# Side-chain replacements in a minibinder against ThiS

A leucine on a loop of the thiamine biosynthesis protein ThiS, from Moraxellaceae, lay between two helices of an 83-residue minibinder, in a site combining nonpolar and charged side chains. All structures and binding effects described here were computed, not measured.

Target sequence: MKQVTLNGQPTQSDHSTVFELLNAHGLTQGRFAVEIDEMLVPKSRLTLTELKDGMSIEVVQAVGGG

Starting binder, the first working design: QRREIRERAQRHARAAVRLVRKNARLMTDDEQDAILEMVDELLDLVPNPPSPPLPPLEPALYYYQRRINRIMRAVRRRARALQ

Structure prediction before any mutation:
Amino acid sequence: MKQVTLNGQPTQSDHSTVFELLNAHGLTQGRFAVEIDEMLVPKSRLTLTELKDGMSIEVVQAVGGG
Amino acid sequence: QRREIRERAQRHARAAVRLVRKNARLMTDDEQDAILEMVDELLDLVPNPPSPPLPPLEPALYYYQRRINRIMRAVRRRARALQ
């Protein structure tokens, strides 16, 4: 089980990729951007990006009211 | 150099995302979406894999910066209107 930070919240996960983690948290809808350890990762690479212990993941979504 | 181009794209894209994060409450949904769409386009200019040659980075950066500046002028006007 990996321990990461998602949008500033300590989060534990067994997901294999960053995309799976974000999708499980409802963060993959619409237009969004993802920073992993202060580096932006293109959406096309998220399914190829291994989730690793200690990652800091920040998601910015274009949502006006949810 | 591809490495140098990638680093410049990262810096510009991160700056744009920071503007959205810091000013989201003063942006419309369309403005936020437009900036994040431009971020995606910019990050994809250095593809994996590369093929065919992408447009030069400089014209893209100029285009995106003009559009972002227009949005940020509107944001600043809205911020002043709240005072």

## 1. Q10D

Binder Q10, in helix 1, packed against target M39 and L40 and hydrogen-bonded to the L40 backbone. The Q10D variant showed a predicted loss of affinity and was dropped. It could not be placed reliably on the target, so its contacts were unknown. Aspartate is shorter and lacks glutamine's hydrogen-bond donor, which may have mattered.

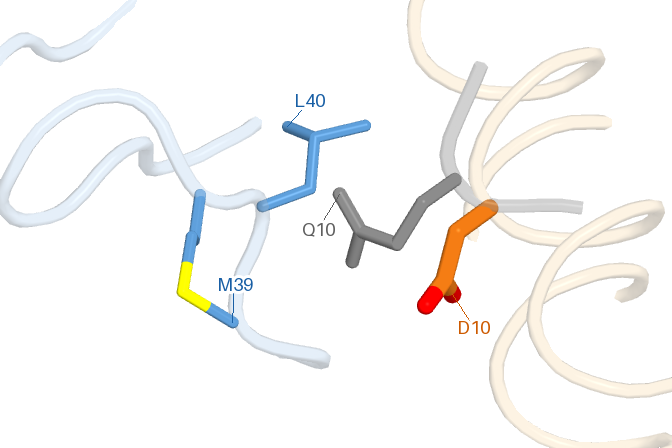
Q10D beside target M39 and L40, with the old side chain gray, the new one orange and target residues blue. Only one of the repeated predictions is pictured each time, with dashes for its possible hydrogen bonds; the text goes by what most predictions agree on, which may be fewer bonds.

## 2. V39A

Binder V39, in helix 2, only grazed target L40. V39A was judged unfavorable for predicted binding and was discarded. Alanine also grazed L40, but binder R14 lost its packing there and binder D29 left target G64, while binder V17 gained target A33. Valine may have supported the arrangement of the helices.

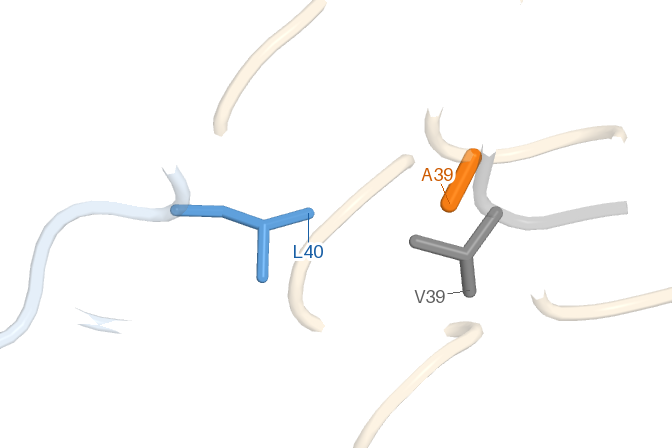
V39A near target L40.

## 3. D33Q

Binder D33, in helix 2, packed against target R31 and formed a salt bridge with it. With D33Q, predicted binding stayed about level, and the replacement was not kept. Glutamine retained the packing, and binder D40 gained a hydrogen bond to the target K43 backbone. The charge at position 33 appeared dispensable.

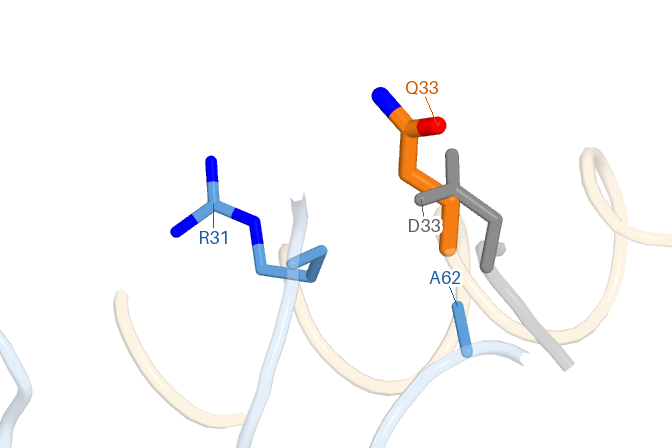
D33Q with target R31 and A62.

## 4. D44Q

Binder D44, in helix 2, lay at the fringe of target P42 and S44. The D44Q form was predicted to bind about as tightly and was set aside. Glutamine remained equally peripheral, which probably explained the indifference.

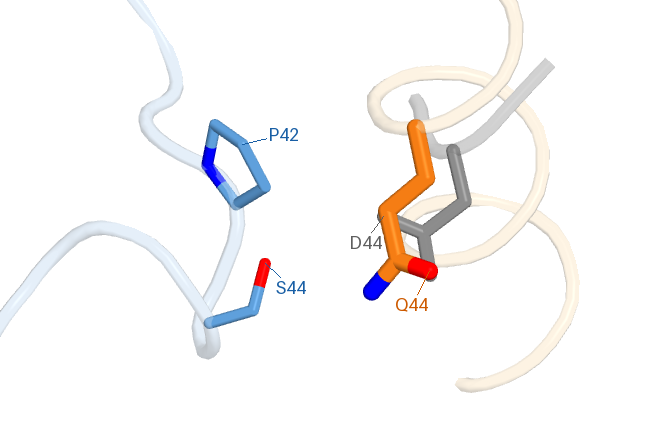
D44Q near target P42 and S44.

## 5. R14W

Binder R14, in helix 1, formed a salt bridge with target E35, hydrogen-bonded to the E38 backbone and packed against E38 and L40. R14W lowered predicted binding relative to the working design and was rejected. Tryptophan packed against E35 and L40 without the polar bonds. Binder D40 and D44 gained contacts, but R21 lost its bridge to target E35 and D29 left target G64. The bulky ring may have shifted the binder.

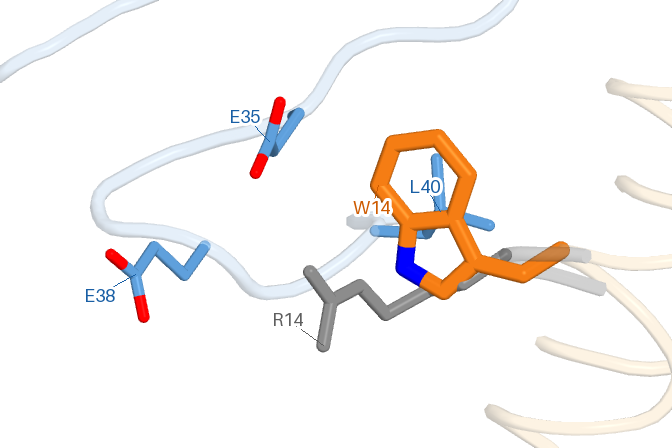
R14W with target E35, E38 and L40.

## 6. L43F

Binder L43, in helix 2, rested on target L40 and P42. L43F was predicted to be on par with the working design and was not adopted. Phenylalanine covered the same residues while helix 1 exchanged some contacts, suggesting that this nonpolar patch accepted a ring without rewarding it.

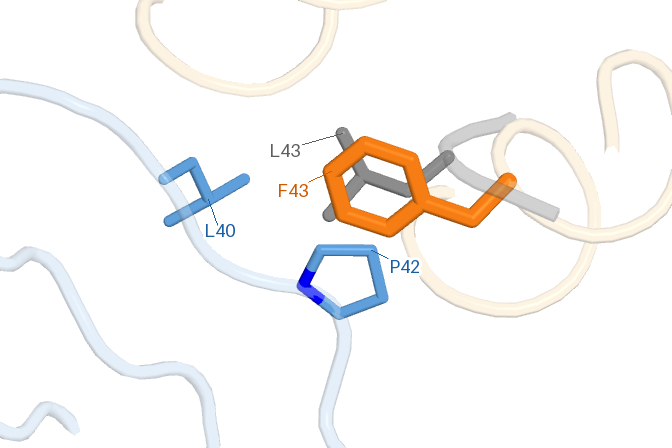
L43F against target L40 and P42.

## 7. P47V

Binder P47, at the end of helix 2, had no persistent target contact. The P47V variant showed a predicted gain in affinity and became the working design. Valine packed against target P42 and R45, and its backbone hydrogen-bonded to R45. Binder D40 bonded to the target K43 backbone and N48 to target S44, although D33 lost its salt bridge. Removing the proline ring probably let this end of the helix settle onto the target.

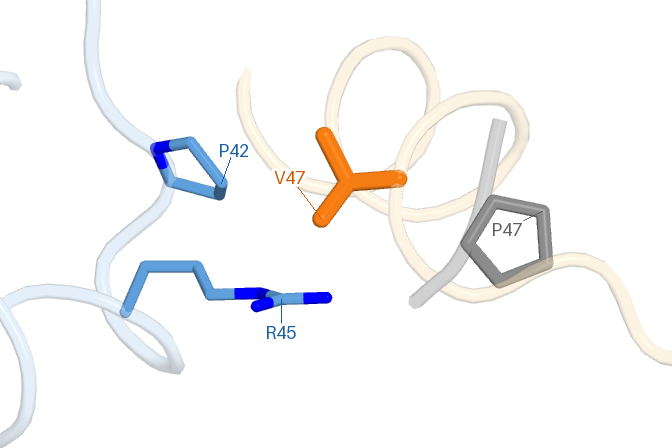
P47V with target P42 and R45.

## 8. D40W

Binder D40, in helix 2, packed against target K43 and hydrogen-bonded to its backbone. D40W was judged detrimental to predicted binding and was dropped. Tryptophan touched target R31, F32 and K43 and bonded to the F32 backbone instead. The broader contact may not have compensated for removing a small acid from beside basic residues.

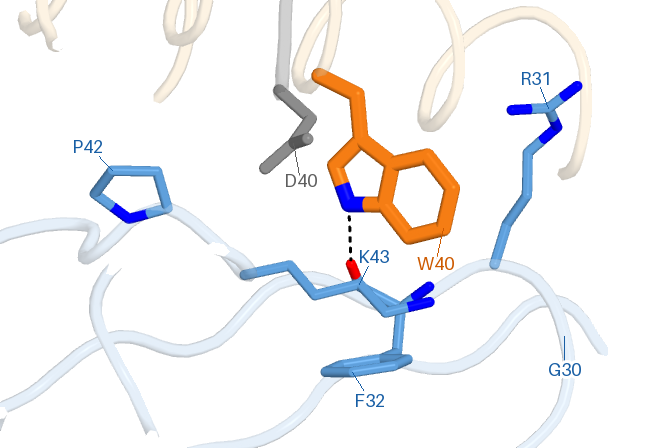
D40W among target G30, R31, F32, P42 and K43.

## 9. D29G

Binder D29, early in helix 2, packed against target G64. With D29G, predicted binding rose, and the replacement was carried forward. Glycine only brushed target A62 and V63, while binder L36 regained packing on target V60. Removing a charged side chain beside the target's tail may have let the helix sit better.

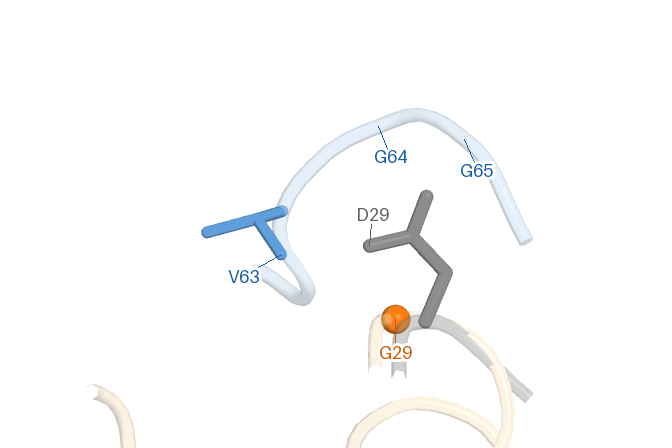
D29G near target V63, G64 and G65.

## 10. R21Y

Binder R21, in helix 1, formed a salt bridge with target E35 and packed against V60. The R21Y form was predicted to bind far less tightly and was rejected. Tyrosine scarcely reached V60, and binder V47 lost its backbone bond to target R45. A rigid, neutral ring probably suited this acidic patch poorly.

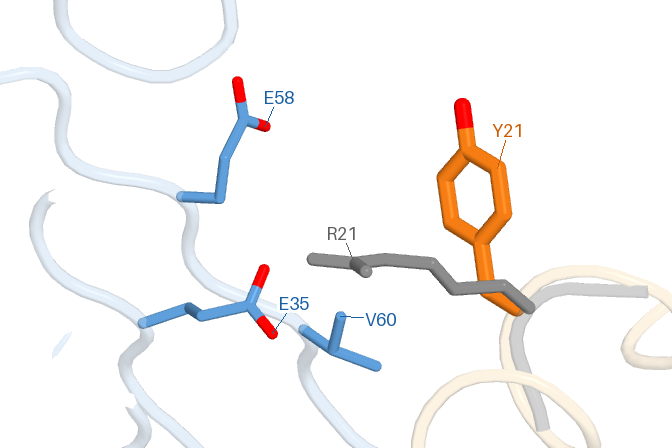
R21Y with target E35, E58 and V60.

## 11. N48R

Binder N48, in the loop after helix 2, hydrogen-bonded to target S44 and R45. N48R left predicted binding roughly flat and was not retained. Arginine only skimmed R45, binder V47 lost target P42, and binder V17 gained target A33. The asparagine's bonds apparently contributed little on balance.

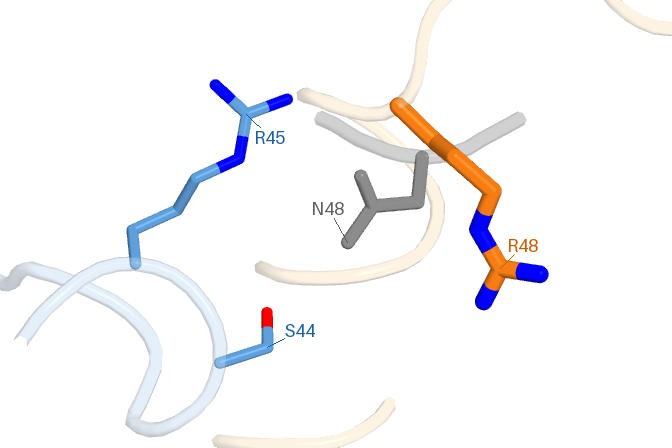
N48R near target S44 and R45.

## 12. R21K

Binder R21 still paired with target E35 and rested on V60. R21K was predicted to match the working design, which remained unchanged. Lysine kept the V60 packing and formed a salt bridge with target E58 instead. Set against tyrosine, this suggested that a flexible, positive side chain mattered more than its particular partner.

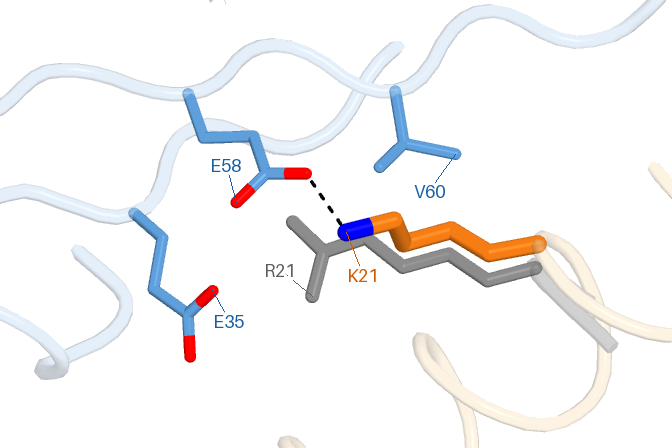
R21K with target E35, E58 and V60.

## 13. P59A

Binder P59, in helix 3, made no lasting contact with the target. The P59A variant showed roughly unchanged predicted affinity and was set aside. Alanine likewise stayed clear. Binder D40 traded its previous contacts for salt bridges with target R31 and K43, and binder D44 lost a bond to target S44, changes that may have offset each other.

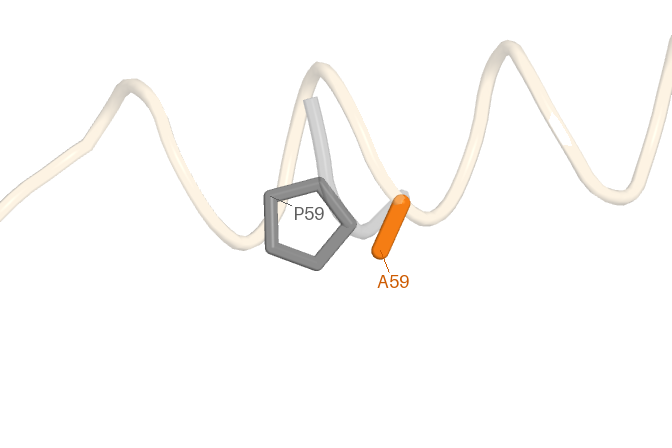
P59A, with no target residue close enough to draw.

## 14. R6K

Binder R6, in helix 1, did not steadily engage the target. R6K was judged neutral for predicted binding and was not kept. Lysine also stayed off the interface and preserved the charge, so probably disturbed little.

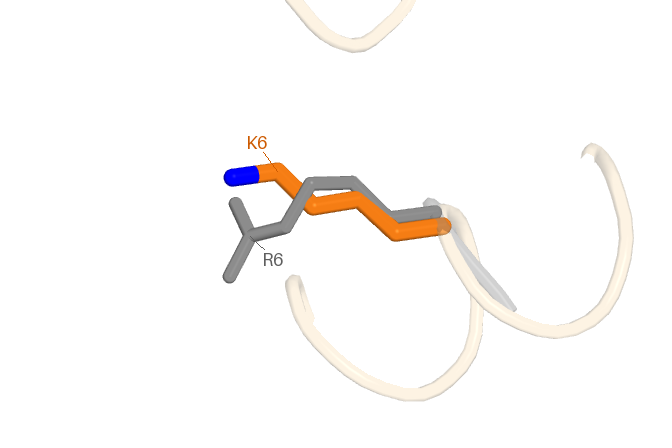
R6K, with no target residue near enough to show.

## 15. D33A

Binder D33 now packed against target R31 without a salt bridge. With D33A, predicted binding increased, and this variant became the working design. Alanine kept that packing, while binder L36 lost its own contact with R31. The contacts did not explain the gain. Since glutamine had been neutral in an earlier background, alanine's small size or helix preference may have counted more than charge removal.

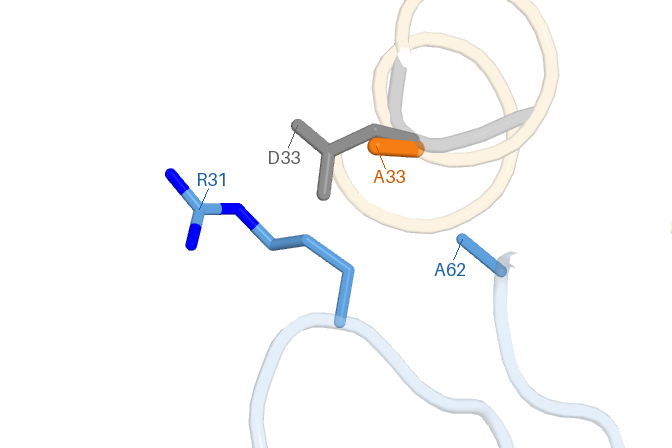
D33A with target R31 and A62.

## 16. L45V

Binder L45, in helix 2, had no stable target contact. The L45V form was expected to bind about equally well and was not adopted. Valine made no steady contact either, consistent with a position outside the interface.

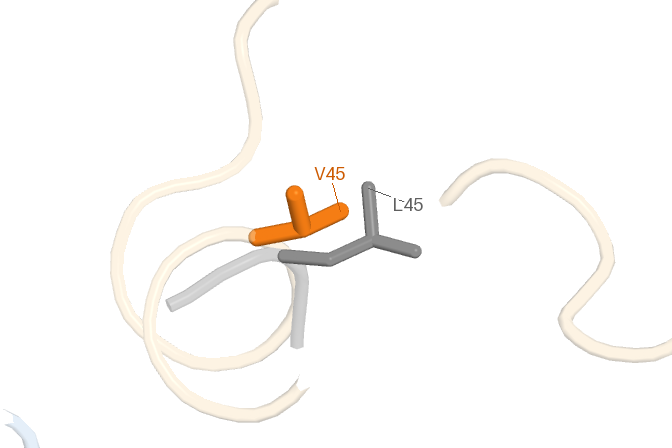
L45V, with no target residue within drawing range.

## 17. R14G

Binder R14 still bonded to target E35 and E38 and packed against E38 and L40. R14G left predicted binding near that of the working design and was not retained. Glycine just grazed L40, and binder L36 regained target R31. Arginine's bonds thus seemed expendable here, implying that tryptophan's earlier penalty arose from its bulk.

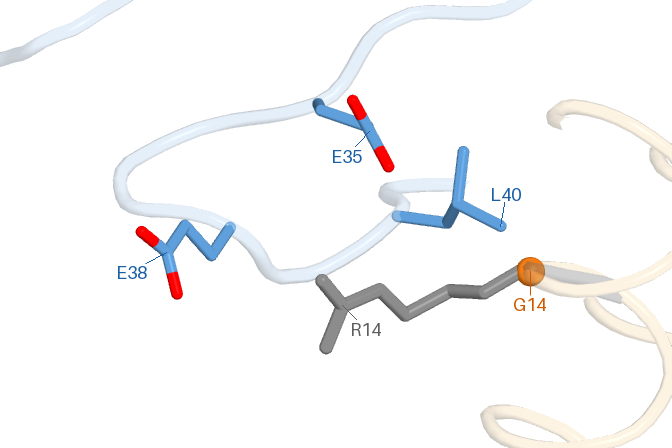
R14G with target E35, E38 and L40.

## 18. L43V

Binder L43 continued to cover target L40 and P42. L43V was predicted to bind comparably and was not kept. Valine touched both residues, while binder V39 packed against target L40 and binder D44 against P42, perhaps compensating for the smaller side chain.

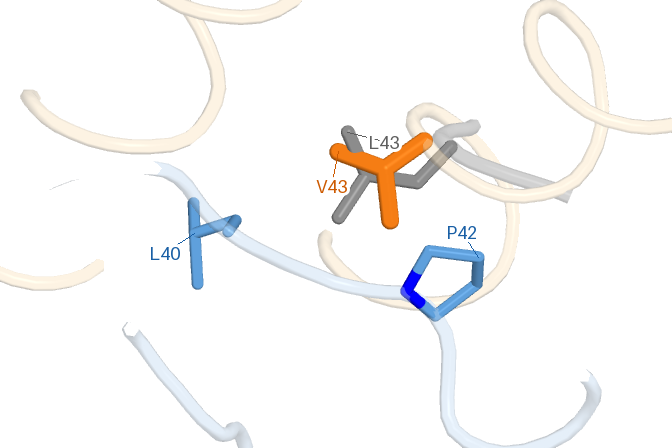
L43V against target L40 and P42.

## What the predictions favored

The best design combined P47V, D29G and D33A. It had a confidently modelled interface and was predicted to bind far better than the start.

Final binder: QRREIRERAQRHARAAVRLVRKNARLMTGDEQAAILEMVDELLDLVVNPPSPPLPPLEPALYYYQRRINRIMRAVRRRARALQ

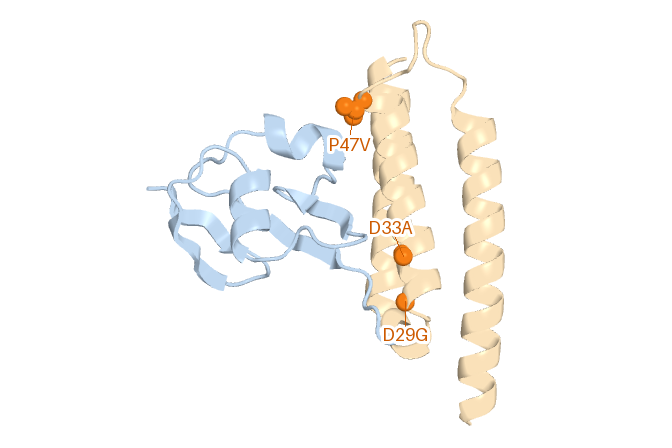
The final complex, with the target pale blue, the binder pale orange and side chains differing from the start as orange spheres.

The modelled interface rested on nonpolar packing: binder V17 on target L40 and V60, L36 on target F32 and V60 to A62, and L43 on target L40 and P42. Binder Q32 met the target's tail, and E37 paired with target R31, though these two positions, like 17 and 36, were never varied. Position 43 accepted valine, leucine or phenylalanine.

On the binder, the predictions favored glutamine at 10 for the target L40 backbone, aspartate at 40 beside target K43, and valine at 39 and 47. They favored arginine or lysine at 21, near target E35 and E58, although the final model showed R21 only packing on V60. Small residues were preferred at 29 and 33, while several polar bonds at 14 and 48 appeared optional. The choices to avoid, by these predictions, were large aromatics at 14, 40 and especially 21, aspartate at 10, alanine at 39 and proline at 47.